User: What is the target, and where does the binder sit?

Advisor: The target is a MOSC domain-containing protein from Gammaproteobacteria. The binder, a nanobody, is modelled against a site made of loops and a few strand residues. All structures and effects of sequence changes here are computed predictions, not measurements.

User: Here is the target: MALTVTSLWRYPVKSMVGESLARLEVNKWGPNLDRRWMLVDTRHRFVSQRQLPMMSRLSALLTERGVRIQLVSDPGHGIDVAQPTDGQCYDVSVWSDTCSAIDAGDAPAAWLSDVLGQSVRLCFMPDDYLRQVDTAFAPIGAQVSFADGFPFLLCSTASLAALSKSLGRTLEMERFRPNIVVTGSEAFAEDAWRRLRIGDVEFDLVKPCARCAIPTINLDNGVREPDVFRMLRRERTRDGQVFFGQNLLHRGDGSITLGQEVEILK

And the starting nanobody, our first template: QLQLVESGGGLVQAGGSLRLSCTASGSTHNMGWFRQGPGKEREFVASIFEPIDWTYYADSVKGRFTISRDNAKNTLYLQMNSLKSEDTAVYYCAAGLLGETTLKQAHWGKGTRVTVSS

A model of the two together, with the target as the first chain:
């Protein structure tokens, strides 16, 4: 039973629909340009599908100059945003973290505020800013983008299939926002893995991924589905928290490609 | 509170070597070195994260610097080889607290000065 990579994902803007990729470049932030962009409110606090479920209906695609943000249902309705190269940094909040960011301009802010029905601004994490991964799980100096704390999330198709069976309908993997999806294991086998290799890149599995309300959001209409979270609580609660997927740290730069074998090292 | 005492700094010619030490007053599993050059911001150099047996280096020092630790002495070392004038800095030892996502709350030593002459 070969364990292989069956999908790869990058999410240029935190909490928006991302890009399915045949090859994922890996650098010191994790997946190249993953979650380097984020929406903030008027208090400079991050905005996510938790507050604005309709962010699940916006997709973000890297462009040569920055990012394209568009409606999933109508890709012609969108805006091209240049990566800011100059600008004053200001503080934004991601959970308990304060991060440095550069504002992406009034035009993207106006477009996004109109589409989402709430005042928001788009910002970009500067290349020279170090956001430290939690030192309980990572070496001093290990960094992450605007992701929820770790550069990679791994999920398995067997685990999703088990949850779908328990729910009584098919769940989309995209609800869980993984970077790496693997096939060929038993359900939840990834909870026991500690280190793996894909091509020339090694990864440590450092922390089970705690889940929130985002997976409950129907990808077609942005409406919350409470039965999904009830099922997750029933099946996946440990010590008062709900878990699905594994957070990874990468060792070194490189790339990973669809169809590559996943070798479990520990 | 945890205290960190650096030593081993000094004047050295370019191409030379120097070994820095940092003695910790208690046990910690996540330690590293930062440096601050004249007129520059403090920058990461190298670290050890013992739970997953990981040494981690900034690109500017890979292949020239080696970080290591003597757990019996609670001492962190930085072996610096092939030194360049741009390595001139005050070198600071740091230890991370469990659950910290910012280095502002890390424990810092007072630093040891390294000067690399051309």
């Amino acid at each position: 039973m070969a364990l292989t990579v069956t999908s790869l994902w990058r999410y240029p803007v935190k909490s928006m629909v991302g890009e399915s990729l045949a090859r994922l470049e890996v650098n010191k932030w994790g997946p190249n340009l993953d979650r380097r962009w984020m929406l903030v409110d008027t208090r400079h606090r991050f905005v996510s599908q938790r507050q604005l479920p309709m962010m699940s209906r916006l997709s973000a695609l890297l462009t040569e100059r920055g990012v394209r943000i568009q409606l999933v249902s109508d890709p012609g309705h969108g805006i091209d945003v240049a990566q800011p190269t100059d600008g004053q940094c200001y503080d934004v909040s991601v959970w308990s973290d304060t991060c440095s960011a550069i504002d992406a301009g009034d035009a993207p802010a106006a477009w996004l505020s109109d589409v989402l029905g709430q005042s928001v601004r788009l910002c970009f994490m500067p290349d020279d800013y170090l956001r430290q991964v939690d030192t309980a799980f990572a070496p001093i100096g290990a960094q992450v983008s605007f992701a929820d704390g770790f550069p990679f999330l791994l999920c398995s198709t067997a685990s999703l299939a088990a949850l779908s069976k328990s729910l009584g309908r098919t769940l989309e993997m995209e609800r869980f926002r993984p970077n790496i999806v693997v096939t060929g294991s038993e359900a939840f086998a990834e909870d026991a893995w500690r280190r793996l290799r894909i091509g020339d890149v090694e990864f440590d599995l450092v922390k089970p991924c705690a889940r929130c309300a985002i997976p409950t959001i129907n990808l077609d209409n942005g409406v919350r589905e409470p039965d999904v979270f009830r099922m997750l609580r029933r099946e996946r609660t440990r010590d008062g928290q709900v878990f699905f997927g594994q957070n990874l740290l990468h060792r070194g730069d490189g790339s990973i490609t669809l169809g590559q074998e996943v070798e479990i090292l520990k | 509170q945890l205290q960190l005492v650096e030593s081993g700094g000094g004047l050295v010619q370019a191409g030379g070597s120097l070994r820095l030490s940092c003695t910790a007053s208690g046990s910690t599993h996540n330690m590293g070195w930062f440096r601050q050059g004249p007129g520059k911001e403090r920058e990461f150099v190298a670290s050890i994260f013992e739970p997953i047996d990981w040494t981690y280096y900034a690109d500017s020092v890979k292949g020239r610097f080696t970080i290591s630790r003597d757990n019996a002495k609670n001492t962190l070392y930085l072996q610096m080889n092939s030194l360049k004038s741009e390595d001139t800095a005050v070198y600071y030892c740091a230890a991370g607290l469990l659950g910290e996502t910012t280095l502002k709350q890390a424990h810092w030593g007072k630093g040891t000065r390294v000067t690399v002459s051309s």

Numbering is sequential along each chain, with no antibody scheme. What happens on swapping the binder's leucine 103 to isoleucine?

Advisor: Leu103 rests against the target's Gln132 and Ile140. The swap is predicted to be tolerated, with no clear gain, so the template stays. Ile103 keeps only Gln132, suggesting that the Ile140 contact from this position is dispensable.

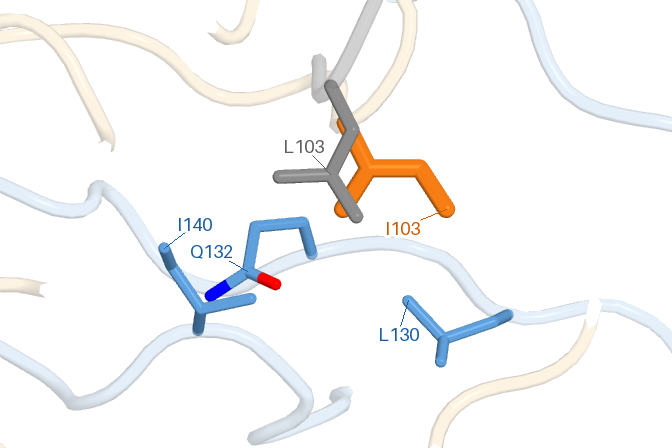
Leucine 103 to isoleucine near target Gln132 and Ile140, with the old side chain gray, the new one orange and target residues blue. In every panel, a dashed line is a polar contact in that particular model; some don't hold up in repeat predictions, and the text doesn't count them.

User: What about tryptophan 54 to tyrosine?

Advisor: Trp54 lies against target Pro139, Leu249, His250 and Arg251. This candidate is expected to enhance affinity and becomes the template. Tyr54 still meets Pro139 and Arg251, and hydrogen bonds to the His250 backbone. The smaller ring may fit this patch more comfortably.

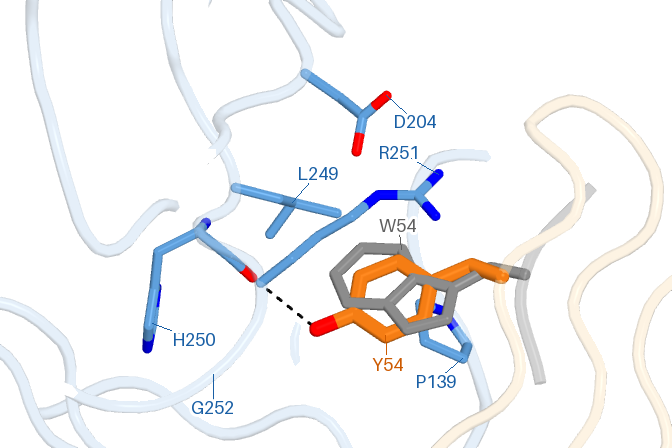
Tryptophan 54 to tyrosine among target Pro139, Leu249, His250 and Arg251.

User: And threonine 101 to serine?

Advisor: Thr101 hydrogen bonds to target Asp97 and touches Asp134. Serine is predicted to be advantageous and is carried forward. Those contacts give way to hydrogen bonding between its backbone and target Thr135. Removing the branching methyl group plausibly lets the binder's loop settle along the target's.

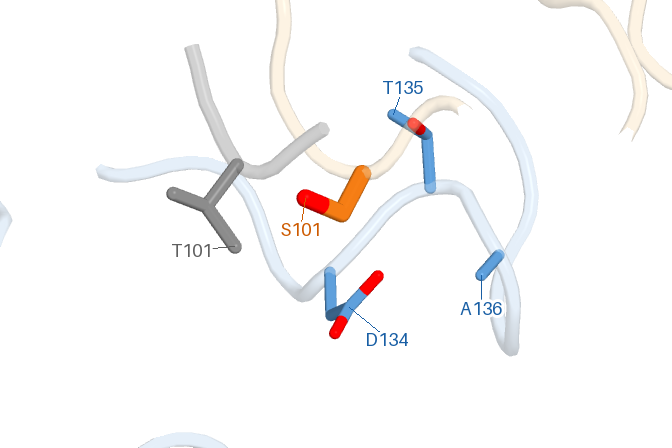
Threonine 101 to serine beside target Asp134 and Thr135, with the old binder laid onto the new pose.

User: How does phenylalanine 49 to leucine fare?

Advisor: Phe49 covers the target loop from Ala136 through Pro139. The swap is expected to reduce affinity sharply, so the template keeps phenylalanine. No reliable bound arrangement emerges. Leucine is also hydrophobic, but probably cannot replace a broad, flat ring along this stretch.

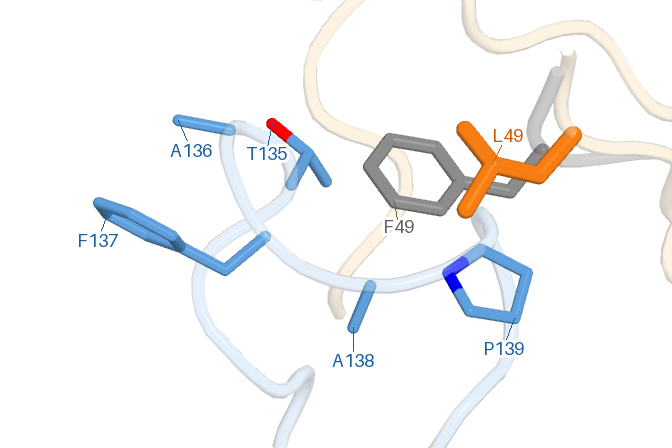
Phenylalanine 49 to leucine, overlaid on the template's pose beside target Ala136 through Pro139.

User: Suppose we combine phenylalanine 49 to isoleucine with glutamate 100 to proline?

Advisor: Phe49 lines that same stretch, while the Glu100 backbone hydrogen bonds to target Thr135. The pair is predicted to be severely damaging and is dropped. The nanobody cannot be placed with confidence. Losing the ring could be responsible, as could proline's rigid backbone and missing amide hydrogen; this candidate cannot separate them.

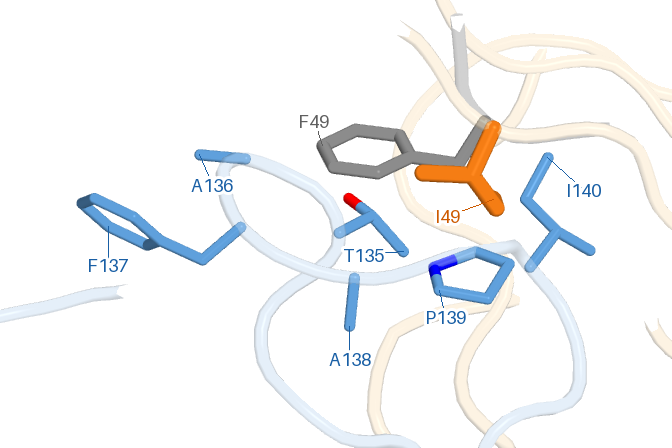
Phenylalanine 49 to isoleucine, overlaid on the template's pose beside target Thr135 through Ile140.

User: What about glycine 32 to tyrosine with glycine 96 to alanine?

Advisor: Both glycines only graze target Ile140. Together the swaps are expected to reduce affinity greatly, and neither is kept. The complex is too uncertain to read contacts from. Added bulk may crowd the space Ile140 occupies, though either swap could be at fault.

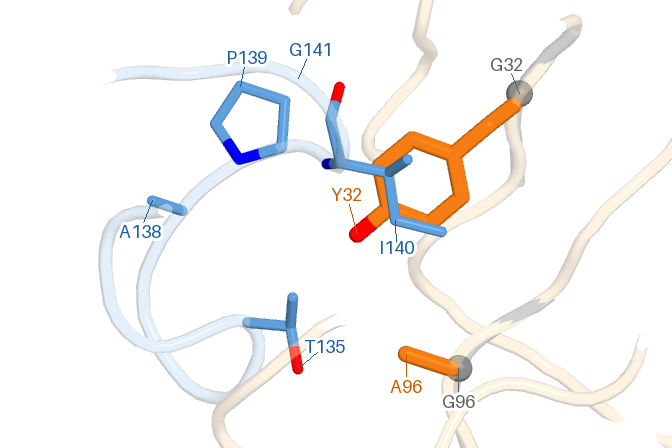
Glycine 32 to tyrosine and glycine 96 to alanine, overlaid on the template's pose near target Pro139 and Ile140.

User: And serine 47 to alanine?

Advisor: Ser47 touches target Ile140 and hydrogen bonds to its backbone. Alanine is predicted to be highly damaging, so serine stays. The candidate has no dependable pose. Since only a hydroxyl is removed, that hydrogen bond likely helps anchor the target loop.

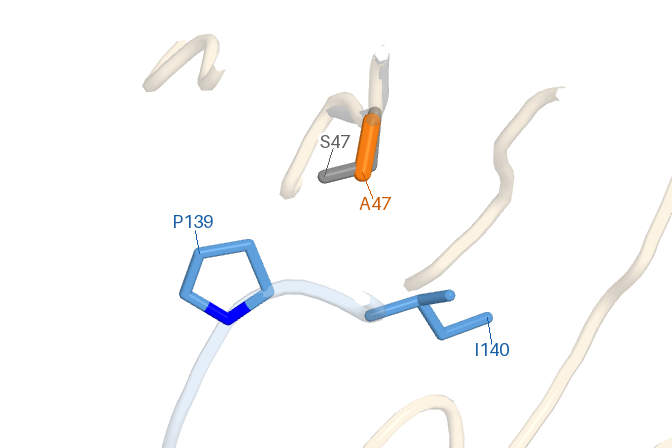
Serine 47 to alanine, overlaid on the template's pose beside target Pro139 and Ile140.

User: What does asparagine 30 to serine do?

Advisor: Asn30 hydrogen bonds to the target backbone at Thr135, Ala138 and Ile140, and nestles against Pro139 and Ile140. The swap is expected to reduce affinity steeply, leaving the template unchanged. Ser30 holds only Ile140, while binder Tyr56 loses target Pro139 and binder Leu103 loses Ile140. Serine seems too short to bridge the loop as the amide does.

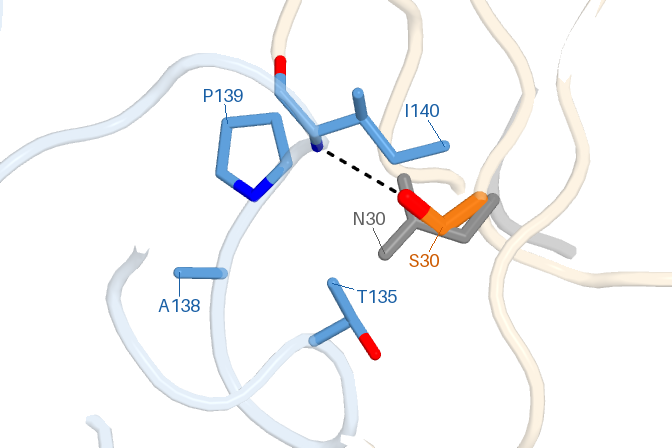
Asparagine 30 to serine beside target Thr135, Ala138, Pro139 and Ile140.

User: How about tyrosine 54 to leucine?

Advisor: Tyr54 contacts target Pro139 and Arg251 and bonds to the His250 backbone. Leucine is predicted to be strongly damaging and is set aside. It touches Pro139, Leu249 and Arg251 but lacks the hydrogen bond, and a new salt bridge from binder Asp59 to target Lys28 does not compensate. Since tryptophan also lacked that bond, the missing aromatic ring may matter more.

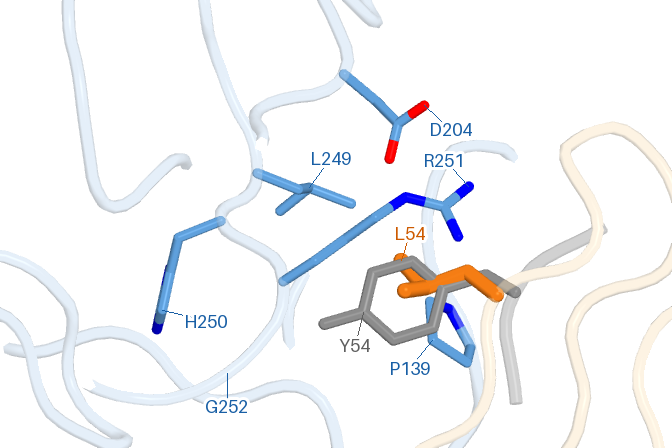
Tyrosine 54 to leucine among target Pro139, Leu249, His250 and Arg251.

User: What about glutamate 50 to isoleucine with alanine 106 to leucine?

Advisor: Neither original residue touches the target consistently. This candidate is expected to enhance affinity, and both swaps enter the template. Ile50 still makes no lasting contact, but Leu106 reaches target Ile140 as binder Leu103 lets go of it. Binder His29 now touches target Ala136 and bonds to its backbone, and binder Tyr54 gains target Leu249. Better enclosure of Ile140 is a plausible reason, although neither swap is tested alone.

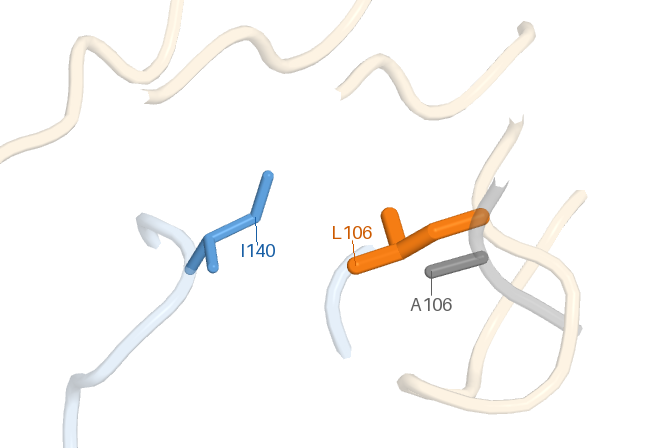
Alanine 106 to leucine beside target Ile140.

User: And serine 101 to asparagine?

Advisor: In the current template, Ser101 hydrogen bonds to target Asp134 and, through its backbone, to Thr135. Asparagine is predicted to be damaging, so serine remains. Asn101 merely brushes target Ser96, and binder His29 and Glu100 lose their bonds to target Ala136. As with threonine, a larger side chain appears to hinder the close approach of the loops.

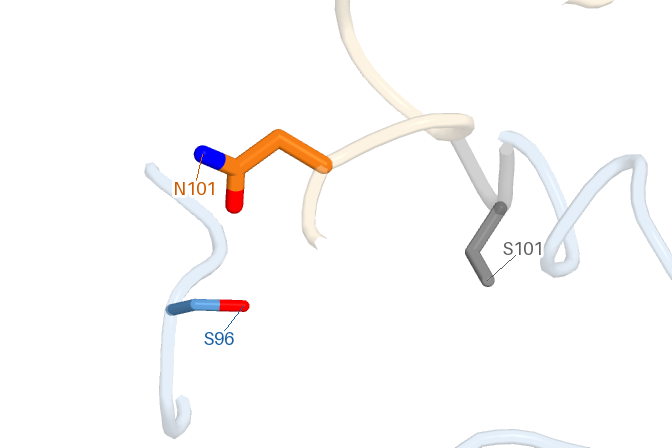
Serine 101 to asparagine near target Ser96, with the old binder laid onto the new pose.

User: What happens with serine 47 to arginine?

Advisor: Ser47 still sits against target Ile140, bonded to its backbone. Arginine is expected to reduce affinity drastically and is not adopted. The nanobody shifts, Arg47 hardly reaches Ile140, and binder Phe34 and Phe44 both lose that residue, with Phe44 also leaving target Gly141. Taken with alanine, this suggests the position needs both small size and a hydroxyl.

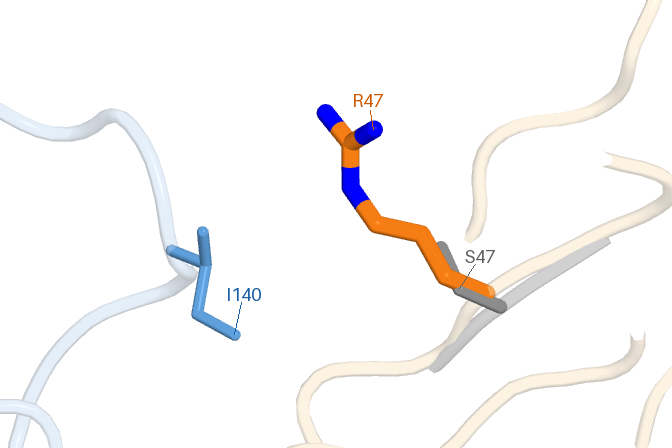
Serine 47 to arginine near target Ile140, with the old binder laid onto the new pose.

User: How does tyrosine 54 to tryptophan fare in this template?

Advisor: Tyr54 now lies against target Pro139, Leu249, His250 and Arg251, keeping its backbone bond to His250. The swap is predicted to be damaging, so tyrosine stays. Trp54 loses His250, and binder Ile52 loses its contact with target Asp204 and its backbone bond to Arg251. The bulkier ring may nudge its neighbors away.

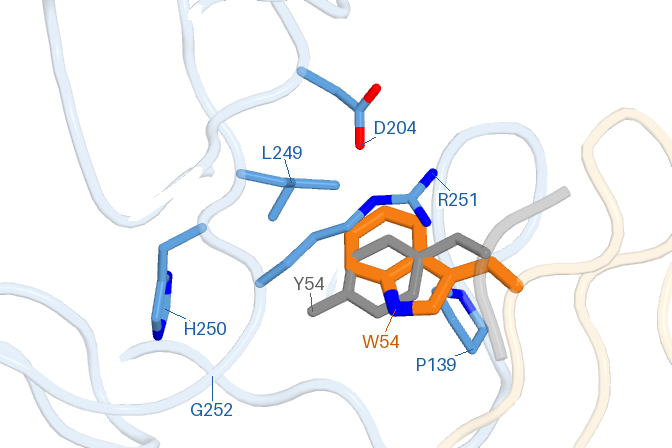
Tyrosine 54 to tryptophan among target Pro139, Asp204, His250 and Arg251.

User: And histidine 29 to tryptophan with tyrosine 54 to phenylalanine?

Advisor: His29 touches target Ala136 and bonds to its backbone, while Tyr54 holds the patch just described. The pair is predicted to be tolerated, without displacing the template. Trp29 preserves the Ala136 interactions; Phe54 keeps Pro139, Leu249 and Arg251 but loses His250. Tyrosine's hydroxyl may therefore be dispensable, unless Trp29 offsets its loss.

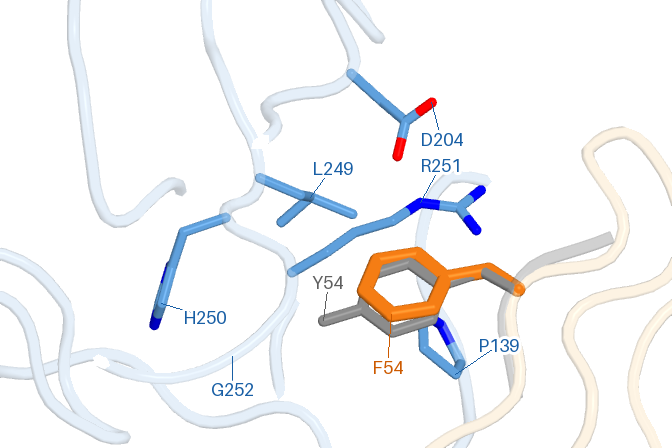
Tyrosine 54 to phenylalanine among target Pro139, Leu249, His250 and Arg251.

User: Which candidate ranks best overall?

Advisor: The one carrying Ile50, Tyr54, Ser101 and Leu106: QLQLVESGGGLVQAGGSLRLSCTASGSTHNMGWFRQGPGKEREFVASIFIPIDYTYYADSVKGRFTISRDNAKNTLYLQMNSLKSEDTAVYYCAAGLLGESTLKQLHWGKGTRVTVSS

Its interface is confidently modelled, and together its swaps are expected to enhance affinity greatly over the start.

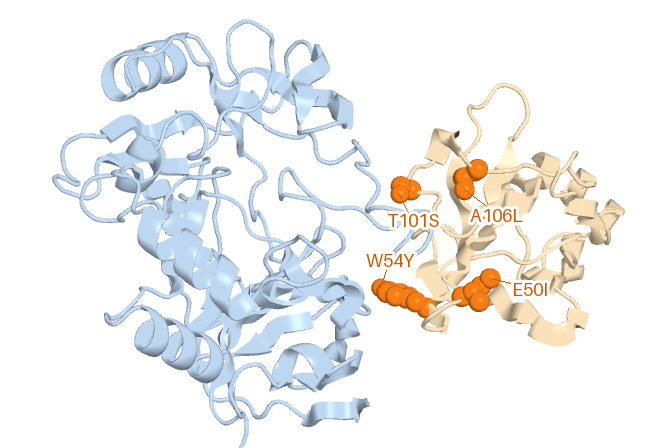
The whole final complex, with the target pale blue, the binder pale orange and side chains that differ from the start as orange spheres.

User: What does this target want from a binder?

Advisor: The predictions favor a close grip on the target loop from Thr135 to Gly141. Binder Asn30 and Ser47 supply an amide and a small hydroxyl for its backbone, while hydrophobic Phe34, Phe44 and Leu106 surround target Ile140. They also favor a flat aromatic side chain at binder position 49, a compact serine at 101, and a single aromatic ring at 54, facing target Pro139 and Leu249 through Arg251.

They argue against aliphatic replacements at 49 or 54, shortening Asn30, removing the hydroxyl or adding bulk at 47, enlarging Ser101, and filling in Gly32 and Gly96 together.